# Mutating a minibinder against ribokinase

## The starting design and how it sits

The target is ribokinase from Klebsiella, an enzyme that phosphorylates ribose; the chain used here may be only part of the protein. This document describes computed structures and predicted binding effects, and nothing in it has been measured.

Target sequence: MRVYVTGNITVDETWSIPDIPKKGASIHGVKVSQDIGGKGANQAIILSRCGIETRLIAATGNDSNGAWIRQQIKNEPLTLLPDGHFNQHSDTSIILNSADGDNAIITNYGGGRYIQPG

The binder is a 79-residue minibinder with two helices, a loop between them, and two strands.

Starting design: MSLEERMKEVIKKGIVYEMRKMGFSDEEIEEVLKDVDESEIPMALIEFNGGFYIFNISFKSEEELKKLVEKGEKILKKL

Folding the sequences together gives this model.
């Protein structure tokens, strides 16, 4: 049995901040983690760790985030398809967690979603 | 066409639909379809209208597999 999962892969950067900044504010924050994101990617990783032969169908960029994603996937017992990468940046999300338990997310959809013909 | 062959066709068409929406080239799609053809029992998580999944691993009878195939084919007609 082989399971194919379609979805995006993102680099999720999590930051701890005191409060969600107001317009024009300058605040201090700390990056606390960097993880693989994307619903499909997370499901594929879980399936592979359960011993199921898994293919993740997703795009990665030609940037440092894309290289990091591909290296993280090599550490998992799953296969990323198709082989290669796109000539655009990878998808990223910045997750802001405030001290009072609020969050905000900034998502940058990159070339990991699009290949232009030609 | 057998139920397994029909299910493989459903899986391949769903994968092509998703890959075109994601912007993959025909060459990249062909690479993935070749991988699916080499599999004996493919199963896929296929997105539909913002989130749907097809699992063929949980069927317990030929009747359940037929229902899964028919559901998959119906979803494909809506794409």

Three parts of the binder meet the target. From helix 1, I15 rests on the target's Y4 and I57, E18 touches T6, and M19 covers I57 and P82. In the loop that follows, F24 sits among the target's A58, A59, P82 and F86. On helix 2, E28, E31 and V32 all lie against P82. E31 also hydrogen-bonds to the backbone of D83, and V32 reaches I57 and L81. Further along, D35 forms salt bridges with the target's R2 and R55 and a hydrogen bond to Y4, and V36 lies against Y4.

Past helix 2, S39 touches the target's R2 and P42 touches Y4. Strand 1 then runs beside the target's first strand: the backbones of I41, M43 and L45 hydrogen-bond with those of R2 and Y4, while the side chains of M43 and L45 reach M1, V3 and V5.

This design is the first "current lead". Each new design mutates the current lead and replaces it only if it is predicted to bind more tightly.

## F24->K/V32->T

What happens if the loop's F24 becomes lysine while V32, on helix 2, becomes threonine? The design is predicted to bind far more weakly, and the current lead stays. F24 had been touching A58, A59, P82 and F86 on the target, and V32 had been touching I57, L81 and P82. The model gives no reliable placement for either replacement, so new contacts can't be read. A likely reason is that both mutations put polar groups against a largely nonpolar patch, though the pair can't be separated.

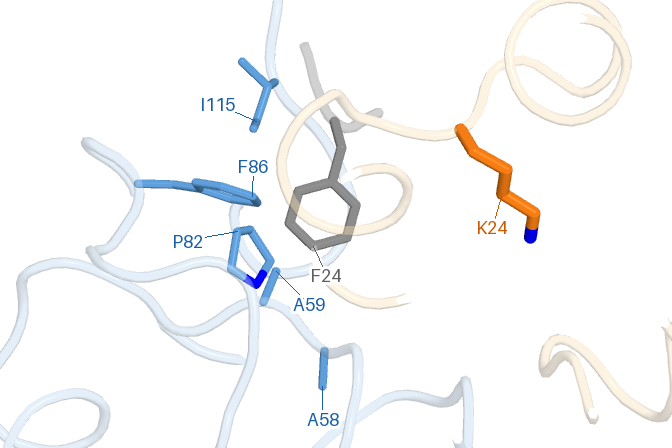
F24->K laid onto the earlier design's pose, with the old side chain gray, the new one orange, and the target's A58, A59, P82, F86 and I115 blue. In every panel, a dashed line is a polar contact in that particular model; the text goes by what most predictions agree on, which may be fewer bonds.

## P42->V/L45->Q

Can P42, in the loop before strand 1, become valine while L45, on that strand, becomes glutamine? Together they bring a predicted loss, and the lead is unchanged. V42 still touches the target's Y4. Q45 still lies against V5 and its backbone now bonds with T6 as well as Y4, while E47 gains a backbone hydrogen bond to T6. These contacts don't explain the loss. Glutamine's polarity beside V5 may contribute, but nothing here isolates it.

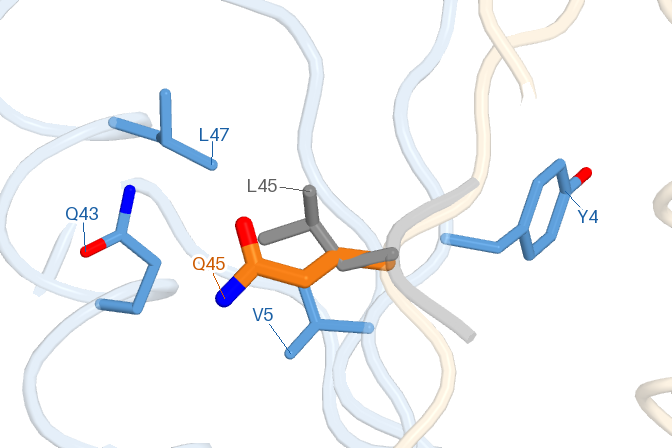
L45->Q, with the target's Y4, V5, Q43 and L47.

## M19->Q

What does glutamine do in place of M19 on helix 1? This design is predicted to bind more weakly, so the lead holds. M19 had covered the target's I57 and P82; Q19 keeps I57 but loses P82. L45 gains a backbone hydrogen bond with T6, which evidently doesn't make up the difference. Probably the polar side chain is a poorer match for this nonpolar pair.

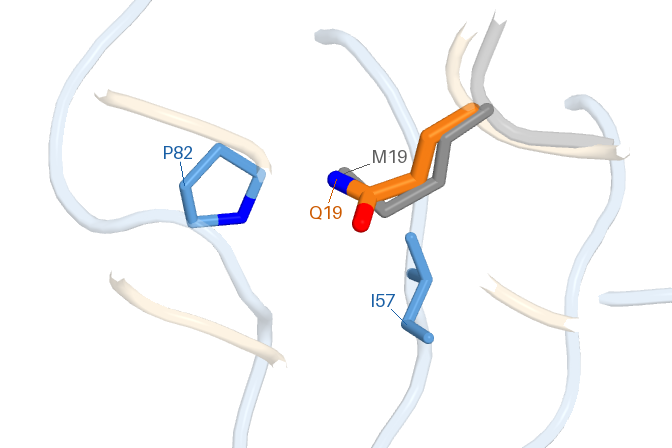
M19->Q, with the target's I57 and P82.

## M43->K

Does it matter if M43, on strand 1, becomes lysine? Hardly: predicted binding is about the same, and the lead is kept. The side chain loses the target's V3 but still lies on M1, and the backbone bonds with R2 and Y4 remain. Lysine's long carbon chain may stand in for methionine well enough here.

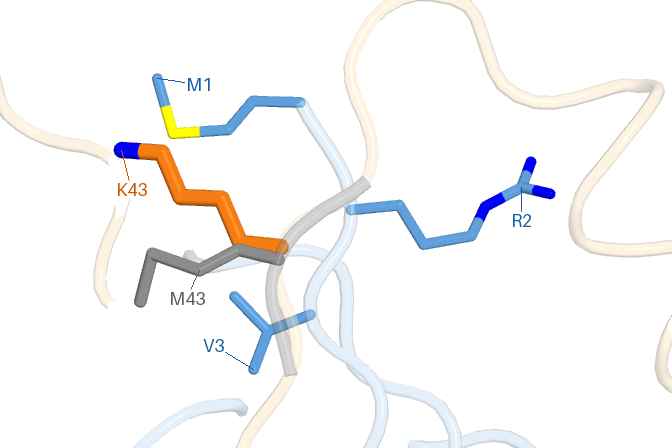
M43->K, with the target's M1, R2 and V3.

## F24->I/E28->R/I46->Y

How does the design fare with isoleucine at F24, arginine at E28 on helix 2, and tyrosine at I46 on strand 1? It shows a large predicted loss, and the lead stays. F24 had its four contacts on the target, E28 lay on P82, and I46 only grazed T6. None of the new side chains has a dependable modelled position. Isoleucine is nonpolar but smaller than phenylalanine and not aromatic, which may matter, yet the other two mutations could share the blame.

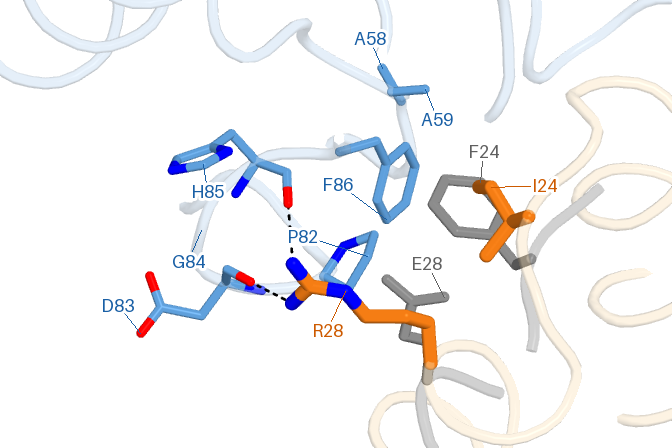
F24->I and E28->R, with the target's A58, A59, P82, D83, G84, H85 and F86.

## P42->W/L45->V/I57->W

What if P42 becomes tryptophan, L45 valine, and the binder's own I57, in a loop, tryptophan? Predicted binding weakens, and the lead is not replaced. P42 had touched the target's Y4, L45 had touched V5 and bonded to Y4 through its backbone, and the binder's I57 had no lasting contact. The new arrangement is too uncertain to read. Tryptophan's bulk at position 42 is one possible cause, but the three mutations can't be told apart.

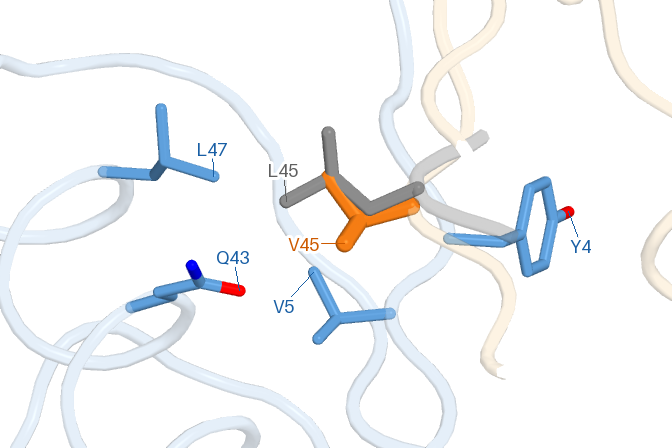
L45->V, with the target's Y4, V5, Q43 and L47.

## P42->K/Y53->F

Could lysine serve at P42, with phenylalanine replacing Y53 on strand 2? The prediction is a large loss, leaving the lead in place. P42 had rested on the target's Y4, whereas Y53 had no steady contact to lose. No trustworthy pose emerges for the new pair. Lysine brings a charge to a spot held by a compact nonpolar residue, a plausible but unproven reason.

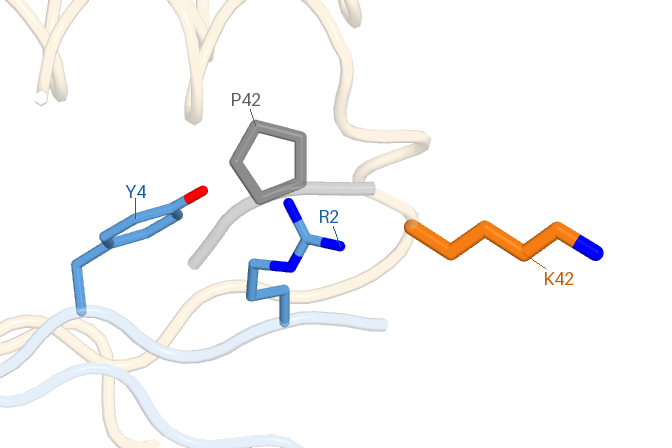
P42->K laid onto the earlier design's pose, with the target's R2 and Y4.

## F24->D

What does aspartate alone do at F24? It is predicted to bind far more weakly, and the lead stands. Since this is the only mutation, the loss belongs to it. Phenylalanine's contacts with A58, A59, P82 and F86 have no readable successor. A small, charged side chain is probably a poor substitute for a large aromatic one in this patch.

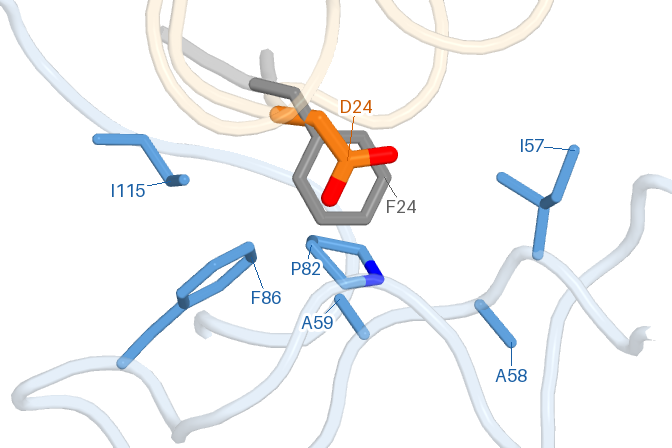
F24->D laid onto the earlier design's pose, with the target's I57, A58, A59, P82, F86 and I115.

## E31->M/V32->F

Can the neighbours E31 and V32 on helix 2 become methionine and phenylalanine? Much weaker binding is predicted, and the lead remains. E31 had touched P82 and hydrogen-bonded to the backbone of D83, while V32 had lain on the target's I57, L81 and P82. Where the new side chains go is unclear. Methionine lacks glutamate's charge, and phenylalanine is much larger than valine; either change could be responsible.

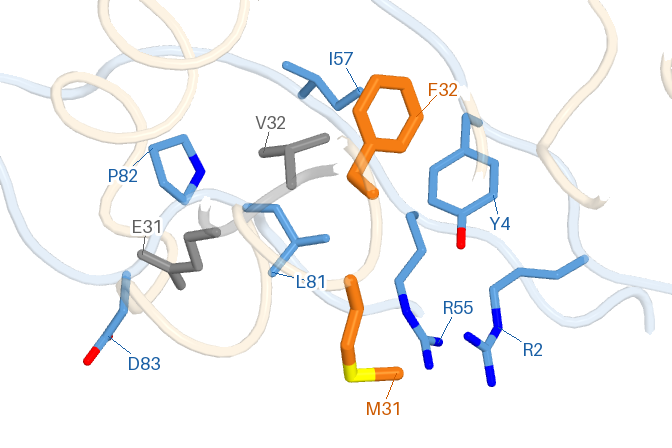
V32->F and E31->M laid onto the earlier design's pose, with the target's R2, Y4, R55, I57, L81, P82 and D83.

## F24->H/M43->D

Is histidine at F24 tolerated, alongside aspartate at M43? Binding is predicted to be far weaker, so the lead doesn't change. F24's contacts and M43's hold on M1 and V3 can't be traced in the new model. Histidine is aromatic but smaller and more polar than phenylalanine, which may count against it, and aspartate's charge may add to the loss.

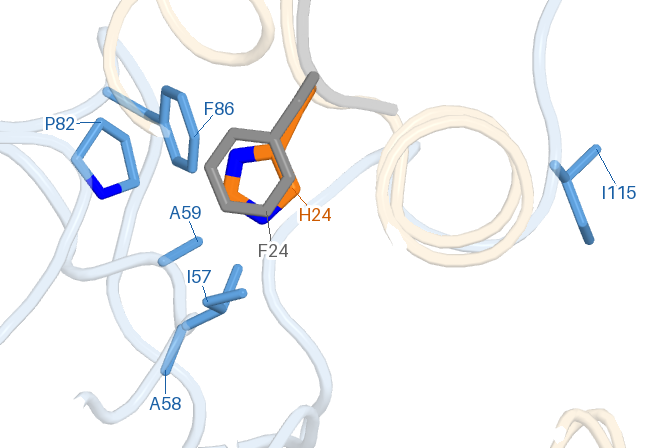
F24->H, with the target's I57, A58, A59, P82, F86 and I115.

## E31->Q

What if E31 loses only its charge, becoming glutamine? A predicted loss follows, and the lead is retained. Q31 still lies on P82 and still hydrogen-bonds to the backbone of D83, so the contacts don't explain the result. What the mutation removes is the negative charge, which may therefore matter in a way the contacts don't show.

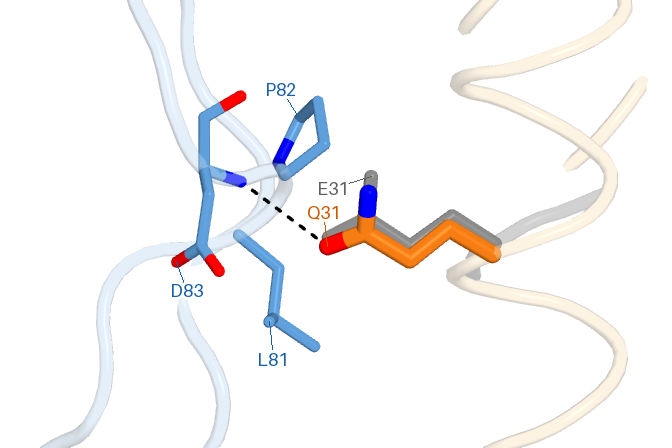
E31->Q, with the target's L81, P82 and D83.

## E18->Q/E47->N

What follows when E18 on helix 1 becomes glutamine and E47 on strand 1 becomes asparagine? This design is predicted to bind more tightly and becomes the current lead. Q18 touches T6 just as E18 did. E47 had only brushed T6, whereas N47 hydrogen-bonds with it through both backbone and side chain, and its side chain also bonds to the target's Q43. E31 gains contact with D83. Asparagine's short polar side chain seems to suit these polar partners, though the two mutations were made together.

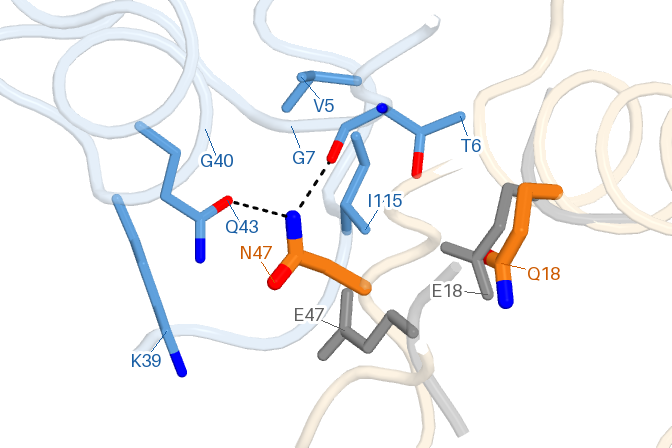
E47->N and E18->Q, with the target's V5, T6, G7, K39, G40, Q43 and I115.

## L45->I

With Q18 and N47 in place, what does isoleucine do at L45? It brings a predicted gain, and the design becomes the current lead. The backbone bonds with Y4 and T6 persist. L45 had lain on V5 and the target's Q43; I45 lies on V3 and V5 instead. The gain may come from trading a polar neighbour for a nonpolar one.

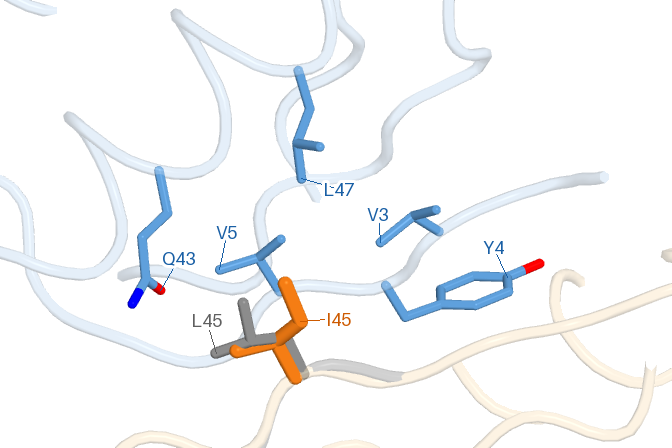
L45->I, with the target's V3, Y4, V5, Q43 and L47.

## E31->I/A44->D

Can E31 become isoleucine while A44, on strand 1, becomes aspartate? Predicted binding drops sharply, and the lead is kept. I31 still touches P82 but loses the hydrogen bond to D83, which its nonpolar side chain can't make. D44 gains a backbone bond with Y4. Elsewhere M43 loses V3, I45 loses V5, and N47 loses its backbone bond to T6. The two mutations' shares are unknown.

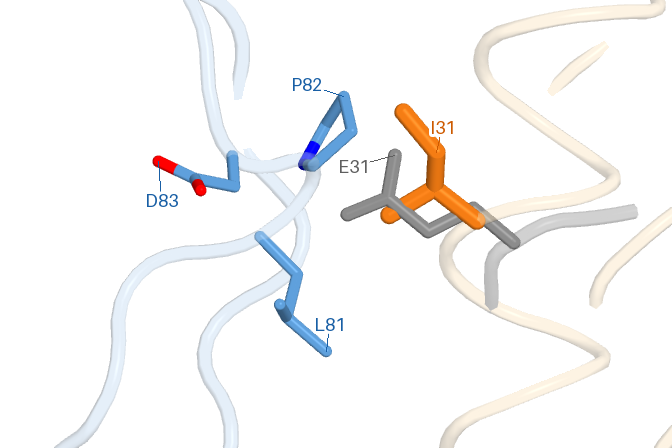
E31->I, with the target's L81, P82 and D83.

## Q18->D/M43->F

How about aspartate at Q18 and phenylalanine at M43? The design is predicted to bind more weakly, and the lead stays. D18 gains a hydrogen bond to T6, and M22 newly touches T6. F43 keeps its backbone bonds but exchanges V3 for M1. Lysine at 43 also lost V3 without a predicted penalty, so the contacts leave this loss unexplained.

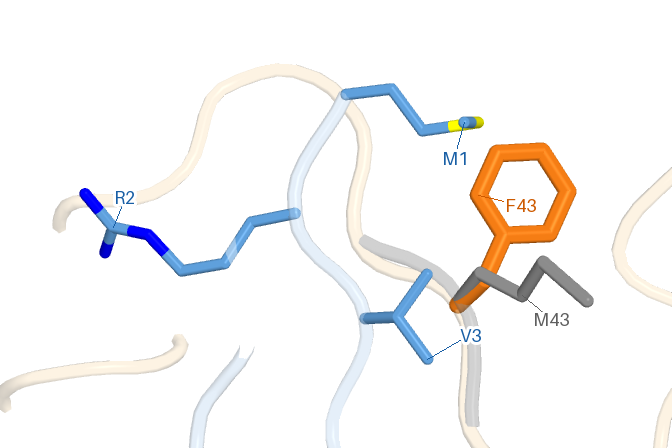
M43->F, with the target's M1, R2 and V3.

## S39->V/I41->K/F52->T

What if S39 becomes valine and I41 lysine, both in the loop before strand 1, and F52 on strand 2 becomes threonine? Tighter binding is predicted, and this design takes over as the current lead. V39 still touches R2, while K41 gives up the backbone bond to R2. In exchange, E38 forms a salt bridge with R2, and T52 hydrogen-bonds to the target's K39, where F52 had barely met Q43. The added pairing of opposite charges may help, but the gain belongs to the trio.

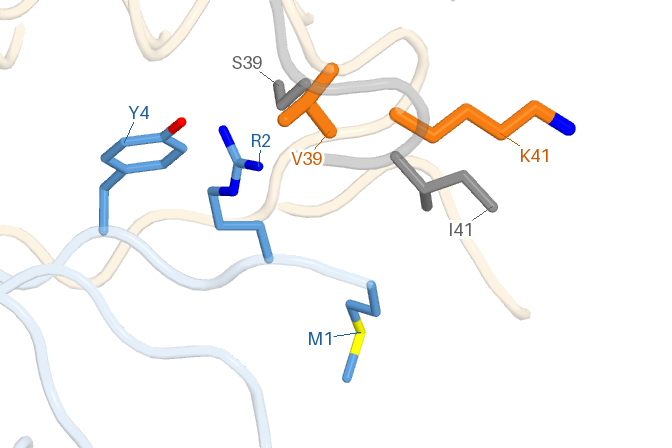
S39->V and I41->K, with the target's M1, R2 and Y4.

## M7->L/I57->L

Do leucines at M7, on helix 1, and at the binder's I57 change anything? Predicted binding is about equal, so the lead is kept. Neither position has a steady target contact before or after. D35 gains contact with R55 and I45 loses V3. Swapping one nonpolar residue for another away from the interface would be expected to do little.

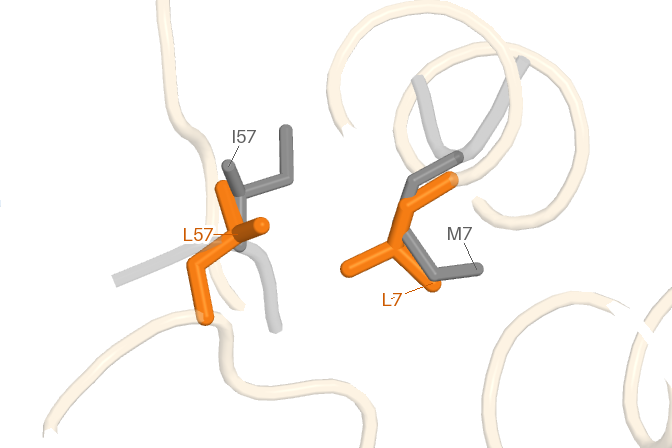
M7->L and I57->L, with no target residue close enough to be drawn.

## M43->F/N47->F/S61->N

Finally, what of phenylalanine at both M43 and N47, with asparagine at S61 in a loop? A large predicted loss results, and the lead stands. F43 touches M1, R2 and Y4 but loses V3 and its backbone bonds. F47 touches T6 but loses every hydrogen bond N47 made, along with its contact with K39. T52 loses its bond to K39 too; S61 never met the target. Phenylalanine's side chain can't form asparagine's hydrogen bonds, a likely part of the loss.

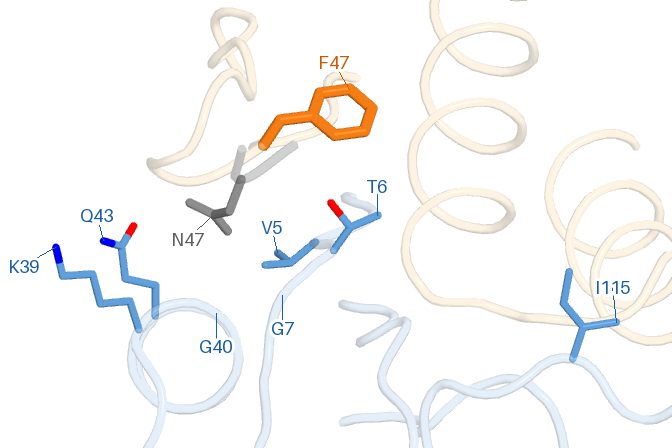
N47->F, with the target's V5, T6, G7, K39, G40, Q43 and I115.

## The best design

The overall best is the lead carrying E18->Q/S39->V/I41->K/L45->I/E47->N/F52->T. It is predicted to bind far more tightly than the starting design, with a confident modelled interface.

Final design: MSLEERMKEVIKKGIVYQMRKMGFSDEEIEEVLKDVDEVEKPMAIINFNGGTYIFNISFKSEEELKKLVEKGEKILKKL

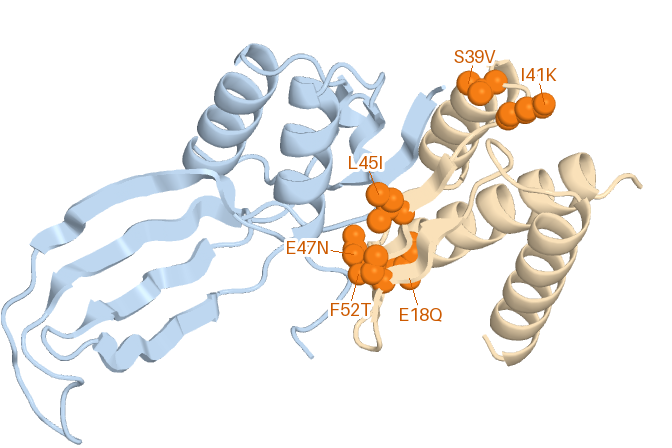
The whole final complex, with the target pale blue, the binder pale orange, and the side chains that differ from the start shown as orange spheres.

## What this target wants from a binder

The predictions favor a large aromatic side chain at 24, against the target's A58, A59 and P82. Aspartate alone is heavily penalized there, and lysine, isoleucine and histidine all appear in much weaker designs, though with other mutations. Nearby, a nonpolar side chain is favored at 19, and valine is the safest choice at 32, where both replacements were tested only in company.

At 31, keep glutamate: even glutamine costs predicted binding. D35 was never varied, but its salt bridges with R2 and R55 persist in the best design.

Along strand 1, isoleucine is favored at 45, facing V3 and V5. Position 43 accepts methionine or lysine, while aspartate and phenylalanine occur only in weaker combinations. Asparagine at 47 suits the polar group of T6 and Q43; phenylalanine there looks unwise. Proline at 42 is best left alone, since valine, tryptophan and lysine all came with losses, none of them isolated.

At the edges, glutamine at 18, valine at 39, lysine at 41 and threonine at 52 belong to improved combinations, so their separate worth remains open. Above all, avoid putting charge into the nonpolar patch around 24, and don't rely on contacts alone: several weaker designs kept most of theirs.